# Shaping a minibinder for a Chromobacterium KH domain-containing protein

How does a helical binder cover a surface where oily side chains lie among charges of both signs? Burying hydrocarbon is generally favorable, but a charged group that gives up its water needs a partner in return. This site on a KH domain-containing protein from Chromobacterium poses that problem across a helix, several strands and their loops.

Target sequence: MATTIAQEIHRLKMLSNQIESLIKKETGANIEWTFRGQGNERFTISGTPDDVNAAVAFSAKMNSLRLEEPIVYDEELDTSFAYLCK

Starting minibinder, 93 residues: SVEKELADKALDVYIRLKVKVKKVYGKSNKDIVKMVEEALMLLIEFLENPEGLEKVVSAYENLKEAVLKSGDSEDVKEIADKIDKIIALAKQN

Computed backbone of the complex, before any changes:
């Protein structure tokens, strides 16, 4: 069965929801998980600073992901962004 | 690599747009939220395989139209301006 753009969008949204739910269950953090490519190699976590710190720590421990750069705080959005890779 | 670094920086702008759209519309207009999520995925595909610039531009223009129809608040104007910047950035590549 051929994969369409709509099917890929749905697949990544479902996977993001699963990851976000796991992080919420294990750490209590409310974050958004965004894939930065089709290969599932690079990701962005966004949320409050405390939530992002917790999610990053969990991701490093459980998924062997590492930060590409220091966590960035966007004052206008009141949101931290973490850039992770495998 | 320089190409990977440039792609990551471009995606940062688009991810921040998604965060802003979800803050403004997350409880009030799930269709707009879905549009921004789909537009971002189209942009990601374009950056990895640069075909179909018109499809990406169309998705963000449709998003802008939906946002402008939703109201005329300062948040609406800010989102519309960010979409214009995304479209301009996409056309440079």
């Amino acid at each position: 069965m051929a994969t369409t753009i709509a099917q890929e969008i749905h697949r990544l949204k479902m996977l993001s929801n699963q990851i976000e739910s796991l992080i919420k269950k294990e750490t209590g953090a409310n974050i958004e998980w965004t894939f930065r490519g089709q290969g599932n190699e690079r990701f962005t976590i966004s949320g409050t600073p405390d939530d992002v710190n917790a999610a990053v720590a969990f991701s490093a421990k459980m998924n062997s992901l590492r930060l590409e750069e220091p966590i960035v705080y966007d004052e206008e959005l009141d949101t931290s962004f973490a850039y992770l890779c495998k | 690599s320089v190409e990977k670094e440039l792609a990551d920086k471009a995606l940062d702008v688009y991810i921040r747009l998604k965060v802003k759209v979800k803050k403004v519309y997350g409880k009030s207009n799930k269709d707009i939220v879905k549009m921004v999520e789909e537009a971002l995925m189209l942009l990601i595909e374009f950056l990895e395989n640069p075909e179909g610039l018109e499809k990406v531009v169309s998705a963000y223009e449709n998003l802008k139209e939906a946002v402008l129809k939703s109201g005329d608040s300062e948040d609406v104007k800010e989102i519309a301006d960010k979409i214009d910047k995304i479209i301009a950035l996409a056309k440079q590549n």

All structures here are models, and every effect on binding is predicted from them rather than measured. Each mutant is made from the working design, the best binder so far, and compared with it. Changes are always to the binder.

## Mutant 1: D8Y

Q: Would D8Y, in helix 1, be a gain or a loss for binding?

A: A predicted loss, so the starting design stays. Binder D8 forms a salt bridge with target R42. Tyrosine rests against target R36 and R42 and avoids the like charge of target E68, but this apparently does not repay the lost charge pair.

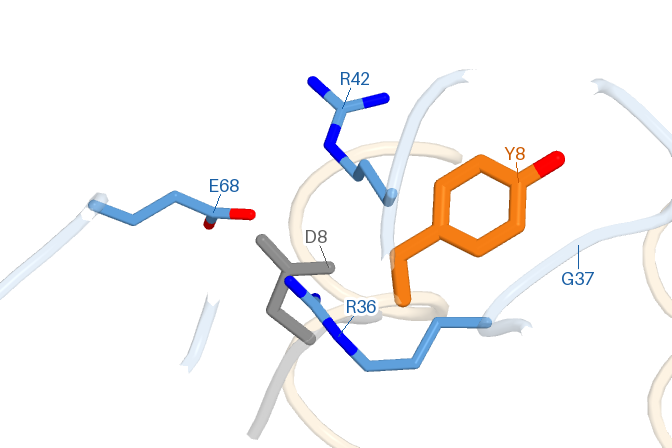
D8Y near target R36, R42 and E68, with the old side chain gray, the new one orange and target residues blue. These views use one predicted model apiece and draw its polar contacts as dashes; the text counts only contacts that most of the models share.

## Mutant 2: E45L

Q: Is E45L, in helix 2, affinity-enhancing, affinity-reducing or neutral?

A: Affinity-enhancing in the model. The glutamate lies against target I5, whereas leucine contacts target E8, L12 and Q38, with a backbone hydrogen bond to Q38. A nonpolar side chain probably suits this partly oily patch better than an acid does. E45L joins the working design.

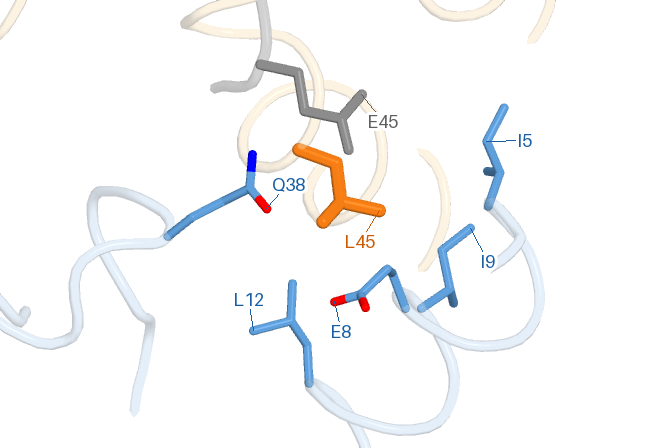
E45L among target I5, E8, I9, L12 and Q38.

## Mutant 3: K4R

Q: Could you tell me whether K4R improves affinity?

A: No, predicted affinity is steady, and K4 stays. Lysine and arginine at this helix 1 position both put a positive charge near target R42, so the change leaves that mismatch in place.

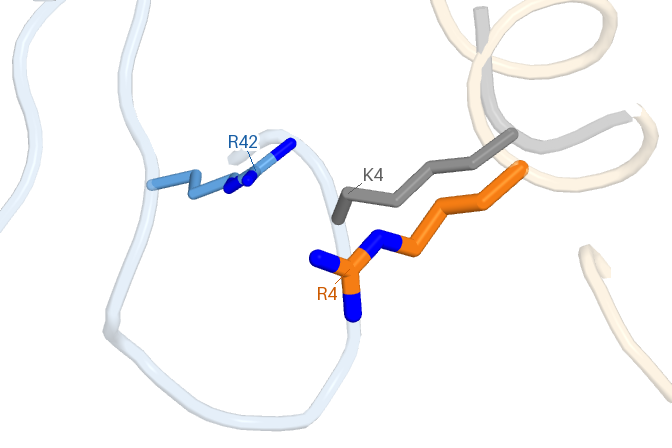
K4R beside target R42.

## Mutant 4: K18L

Q: Is the K18L version a better binder than the working design?

A: No, it is predicted to be far poorer and is dropped. From helix 1, binder K18 makes a salt bridge with target E32 and a hydrogen bond to target T34. Leucine can only lean against E32, which likely leaves the acid partly covered without a compensating charge at this position.

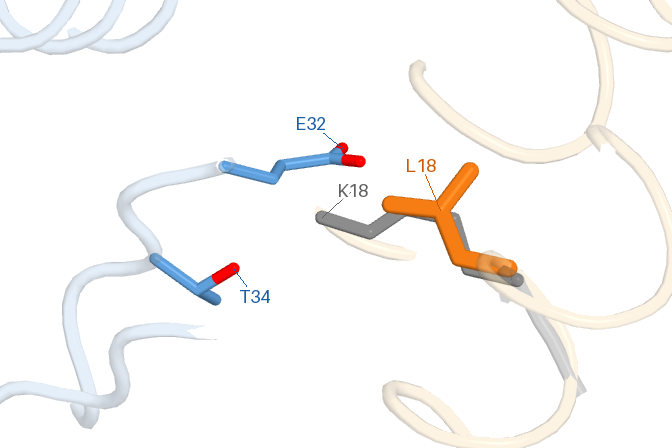
K18L facing target E32 and T34.

## Mutant 5: K4R and L11M

Q: Does K4R with L11M make a stronger binder?

A: No, the computed binding is equivalent, and neither change is kept. In helix 1, R4 remains near the like charge of target R42, and M11 touches target R36 as leucine does. Binder I15 gains contact with R36, while binder D8 and D12 lose polar links to it.

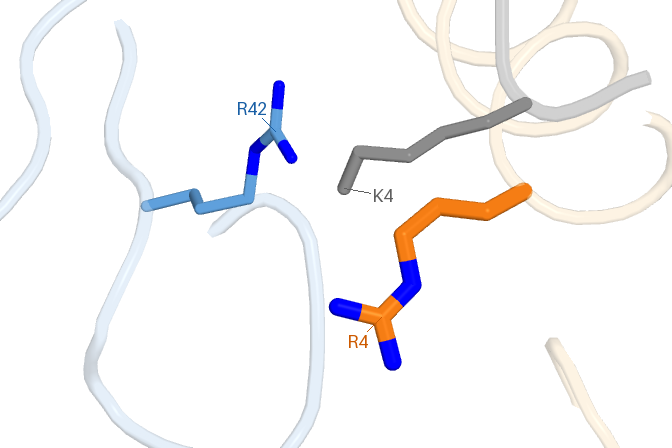
The K4R change next to target R42.

## Mutant 6: Y14G and K18R

Q: What do Y14G and K18R, both in helix 1, mean for binding?

A: Enhanced binding is predicted, and both enter the working design. Arginine preserves lysine's salt bridge with target E32 and hydrogen bond to target T34. Position 14 has no lasting target contact as either tyrosine or glycine. The contacts do not explain the gain, and neither change can be credited alone.

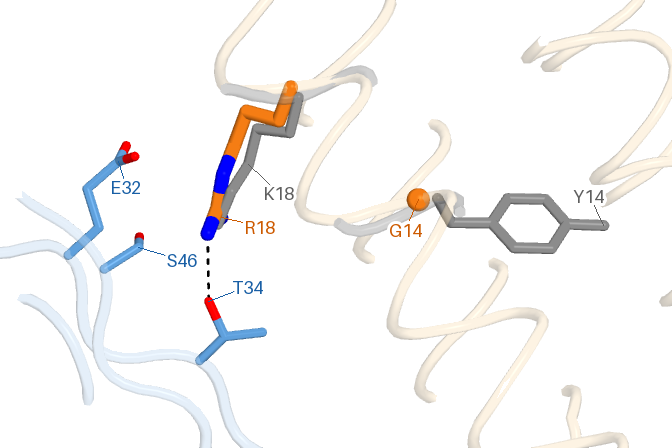
K18R and Y14G, shown with target E32, T34 and S46.

## Mutant 7: D8Y and V19R

Q: Would D8Y with V19R be a gain or a loss?

A: A loss of predicted binding, so both are set aside. Y8 again gives up the salt bridge with target R42. Binder V19, in helix 1, nestles against target L77, T79 and F81; arginine adds a salt bridge with target E32 and a hydrogen bond to T79 but leaves F81. Since D8Y is unfavorable alone, the part played by V19R is unclear.

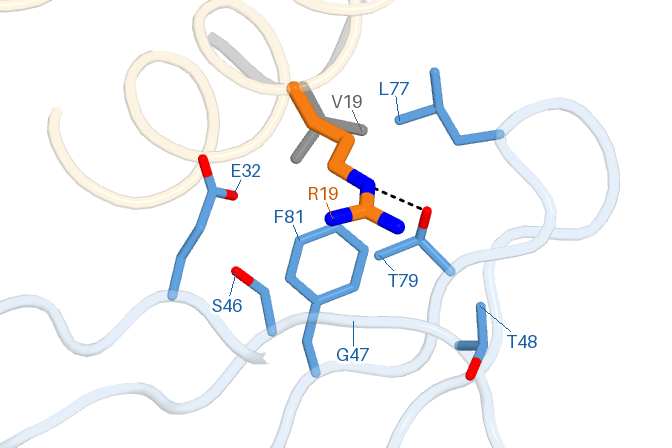
V19R amid target E32, G47, L77, T79 and F81.

## Mutant 8: V19Y and K20M

Q: How would you classify the effect of V19Y with K20M on affinity?

A: Strongly affinity-reducing, by prediction, and neither is kept. Tyrosine retains valine's partners and adds hydrogen bonds to target E32 and S46. However, M20 only grazes target L77, on which K20 rests, and binder K23 loses its hold on L77 too. Binder D12 also loses its hydrogen bond to target Y83. The bulky ring may unseat helix 1, though the two changes are not separated here.

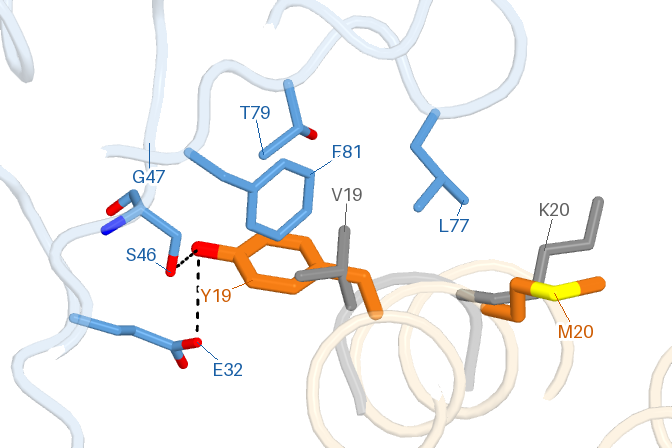
V19Y and K20M with target E32, S46, L77, T79 and F81.

## Mutant 9: G52L

Q: Does G52L, in helix 3, improve affinity for the target?

A: Yes, modelled affinity improves. Glycine makes no persistent target contact, while leucine reaches target I5, which binder L45 now touches as well. Better cover for this hydrophobic side chain is a plausible reason, and leucine also generally favors a helix more than glycine does. G52L is carried forward.

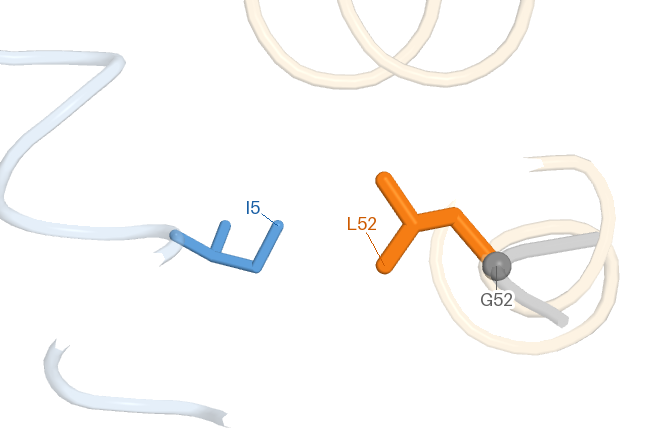
G52L alongside target I5.

## Mutant 10: L42V

Q: Could you check whether L42V gives a better binder than the working design?

A: No better: they are predicted to be on par, so L42 stays. This helix 2 leucine lies against target I9, which the shorter valine hardly reaches. That contact seems to contribute little.

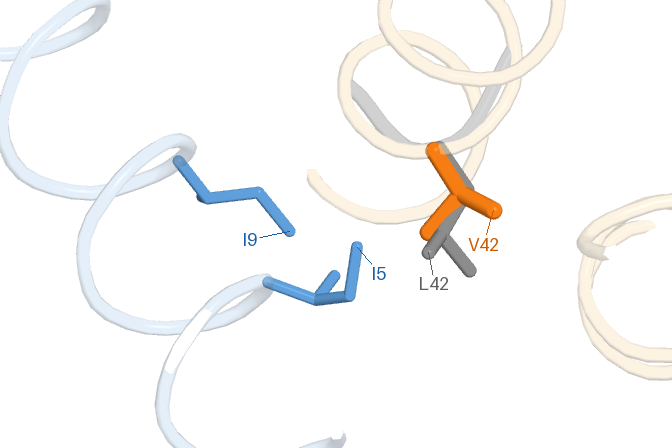
L42V near target I5 and I9.

## Mutant 11: R18Q and V19N

Q: Is the mutant carrying R18Q and V19N a stronger binder?

A: No, it is computed to be weaker and is not adopted. Glutamine loses arginine's salt bridge with target E32 and hydrogen bond to target T34. Asparagine stays against target L77 and T79, hydrogen-bonding to the latter, but loses target F81. Either change could be costly, and the lost charge pair echoes K18L.

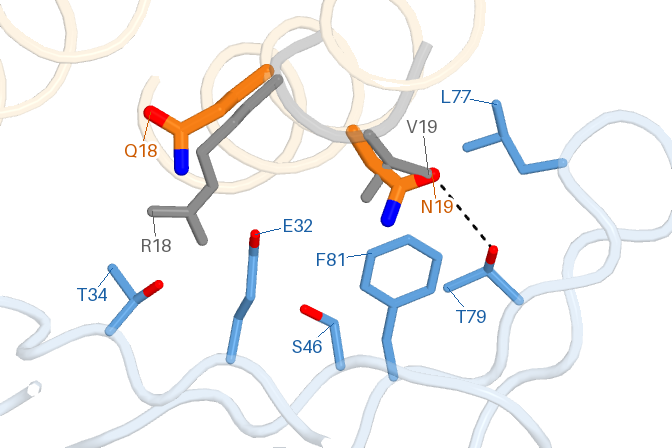
R18Q and V19N opposite target E32, T34, L77, T79 and F81.

## Mutant 12: M41D

Q: In brief, what does M41D do to binding?

A: Predicted binding is unaltered, and M41 remains. From helix 2, methionine spans target I9, L12 and K13. Aspartate lets go of L12 but forms a salt bridge with K13, an exchange that appears to make little difference.

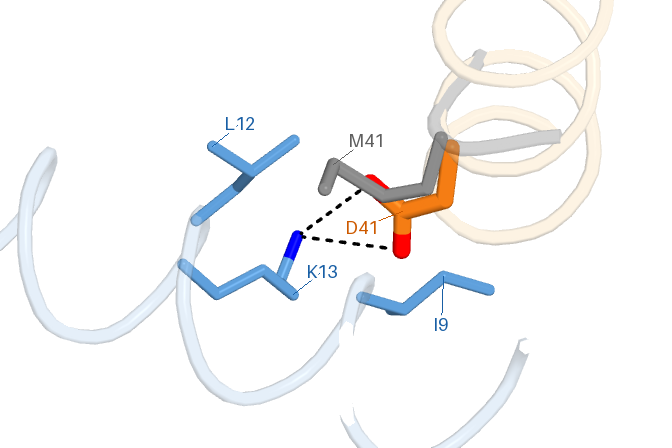
M41D against target I9, L12 and K13.

## Mutant 13: D8E and R16E

Q: Would D8E with R16E be a gain or a loss for binding?

A: Neither one in the prediction, so the working design stands. Binder E8 keeps the salt bridge with target R42. Further along helix 1, R16E replaces a salt bridge to target D74 with a like-charge pairing and loses target L77 and Y83, while still touching target F81. The contacts do not explain why this is tolerated.

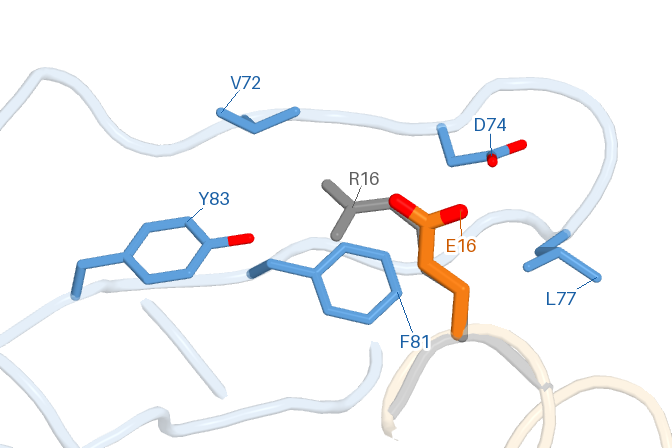
R16E with target D74, L77, F81 and Y83.

## Mutant 14: L42Q and E78I

Q: Is L42Q with E78I affinity-enhancing, affinity-reducing or neutral?

A: Neutral, as modelled, and neither is retained. Glutamine only brushes target I5 and I9, again suggesting that leucine's contact with I9 is dispensable. In helix 4, E78I removes a negative charge near target E76, but isoleucine scarcely meets that residue.

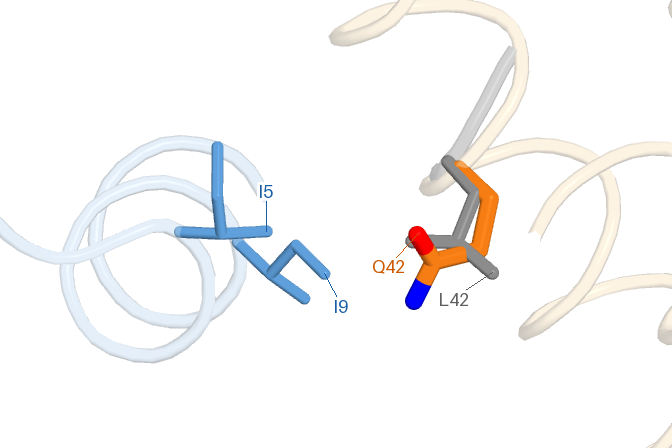
L42Q beside target I5 and I9.

## Mutant 15: K20M and M41F

Q: Can you say whether K20M with M41F improves affinity?

A: Expected affinity holds steady, so neither is carried forward. M20 contacts target L77 as lysine does, and F41 covers target I9, L12 and K13 as methionine does. Tolerance of K20M here hints that V19Y is the larger problem in mutant 8.

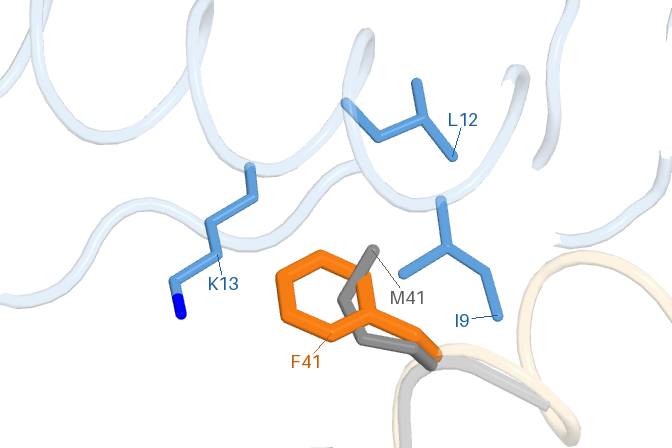
M41F over target I9, L12 and K13.

## Mutant 16: M41E

Q: Is the M41E version a better binder than the working design?

A: No, the prediction puts them level, and M41 stays. Glutamate keeps contact with target I9 but loses target L12 and K13. With no salt bridge to compensate, the result suggests that broad contact at position 41 is not essential.

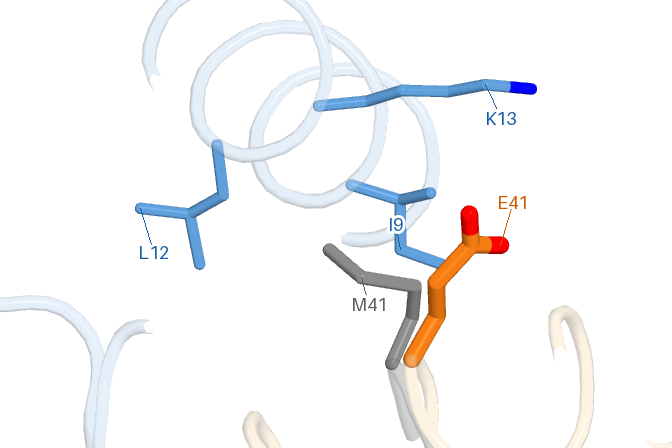
M41E near target I9, L12 and K13.

## Mutant 17: L11E and N49R

Q: Do L11E and N49R together make a stronger binder?

A: No, predicted binding is far weaker, and both are dropped. Binder L11 rests on target R36; glutamate keeps that contact and adds a salt bridge, but binder D12 loses its bridge to R36 and binder D8 its backbone hydrogen bond. In a binder loop, N49R trades a hydrogen bond to target Q38 for a salt bridge with target E8, while binder L45 loses target I5. The new charge pairs may displace more useful contacts, though neither change is isolated.

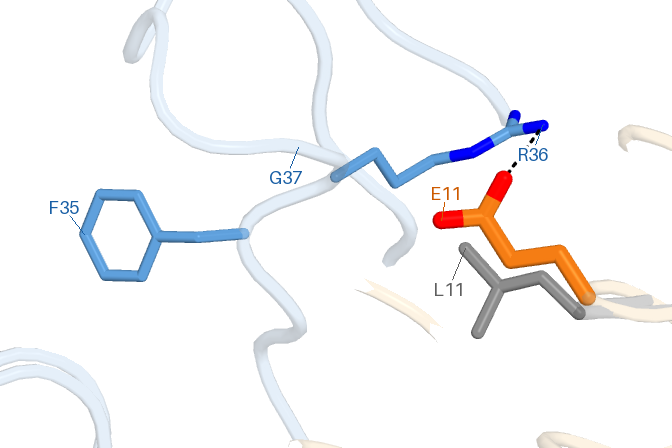
L11E beside target F35, R36 and G37.

## Mutant 18: L11E and L52K

Q: What is the binding consequence of L11E with L52K?

A: Reduced binding in the model, so both leucines stay. Binder E11 pairs with target R36 and hydrogen-bonds to the backbone of target G37, while binder D12 again loses its bridge to R36. K52 gives up leucine's contact with target I5. Both changes replace a nonpolar contact residue with a charged one, and either may contribute.

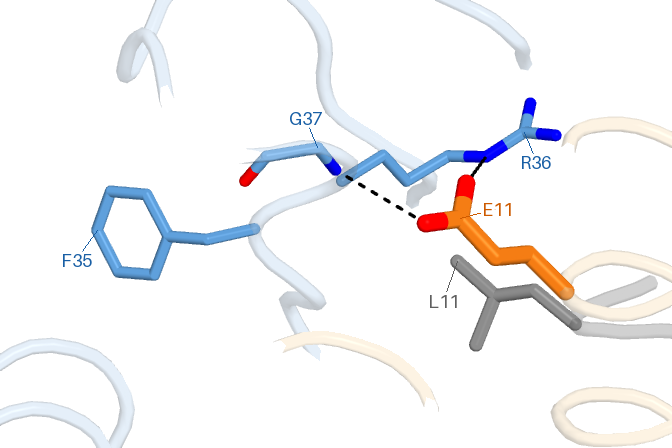
L11E, shown with target F35, R36 and G37.

## Mutant 19: M41W

Q: Would M41W be a gain or a loss for binding?

A: Neither is predicted, and methionine is kept. Tryptophan lies across the same target residues, I9, L12 and K13. There seems to be room for a large ring here, but no reward for it.

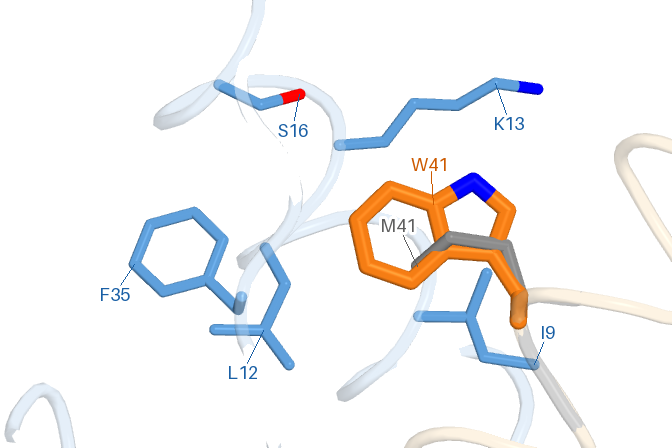
M41W among target I9, L12, K13, S16 and F35.

## What this target wants from a binder

The best design overall carries Y14G, K18R, E45L and G52L. It is predicted to bind far better than the starting design, and its interface is modelled with confidence.

Final sequence: SVEKELADKALDVGIRLRVKVKKVYGKSNKDIVKMVEEALMLLILFLENPELLEKVVSAYENLKEAVLKSGDSEDVKEIADKIDKIIALAKQN

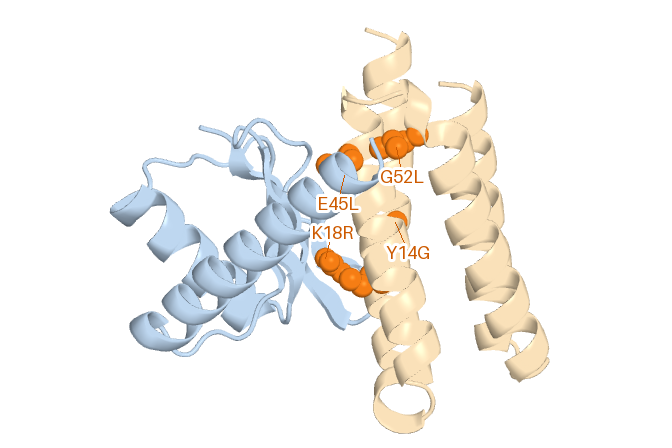
The whole final complex, with the target pale blue, the binder pale orange and side chains that differ from the start as orange spheres.

Along binder helix 1, the predictions favor a long positive side chain at position 18, paired with target E32 and T34, and an acid at position 8, paired with target R42. They also favor the existing nonpolar contacts: valine at 19 against target L77, T79 and F81, and leucine or methionine at 11 against target R36, although the evidence for these comes from paired changes. Binder I15 sits on target T34, T44 and F81 but is never varied.

Against the target's helix, the predictions favor leucine at binder positions 45 and 52, covering the patch around target I5 and I9. Each is a gain on its own. Nearby, position 41 accepts acidic and aromatic side chains alike, and position 42 tolerates valine or glutamine.

The predictions argue against removing the charge at 8 or 18, and against the combinations that put a bulky or polar residue at 19 or glutamate at 11. An added salt bridge or hydrogen bond does not ensure better computed binding, so it should be weighed against the contacts it displaces.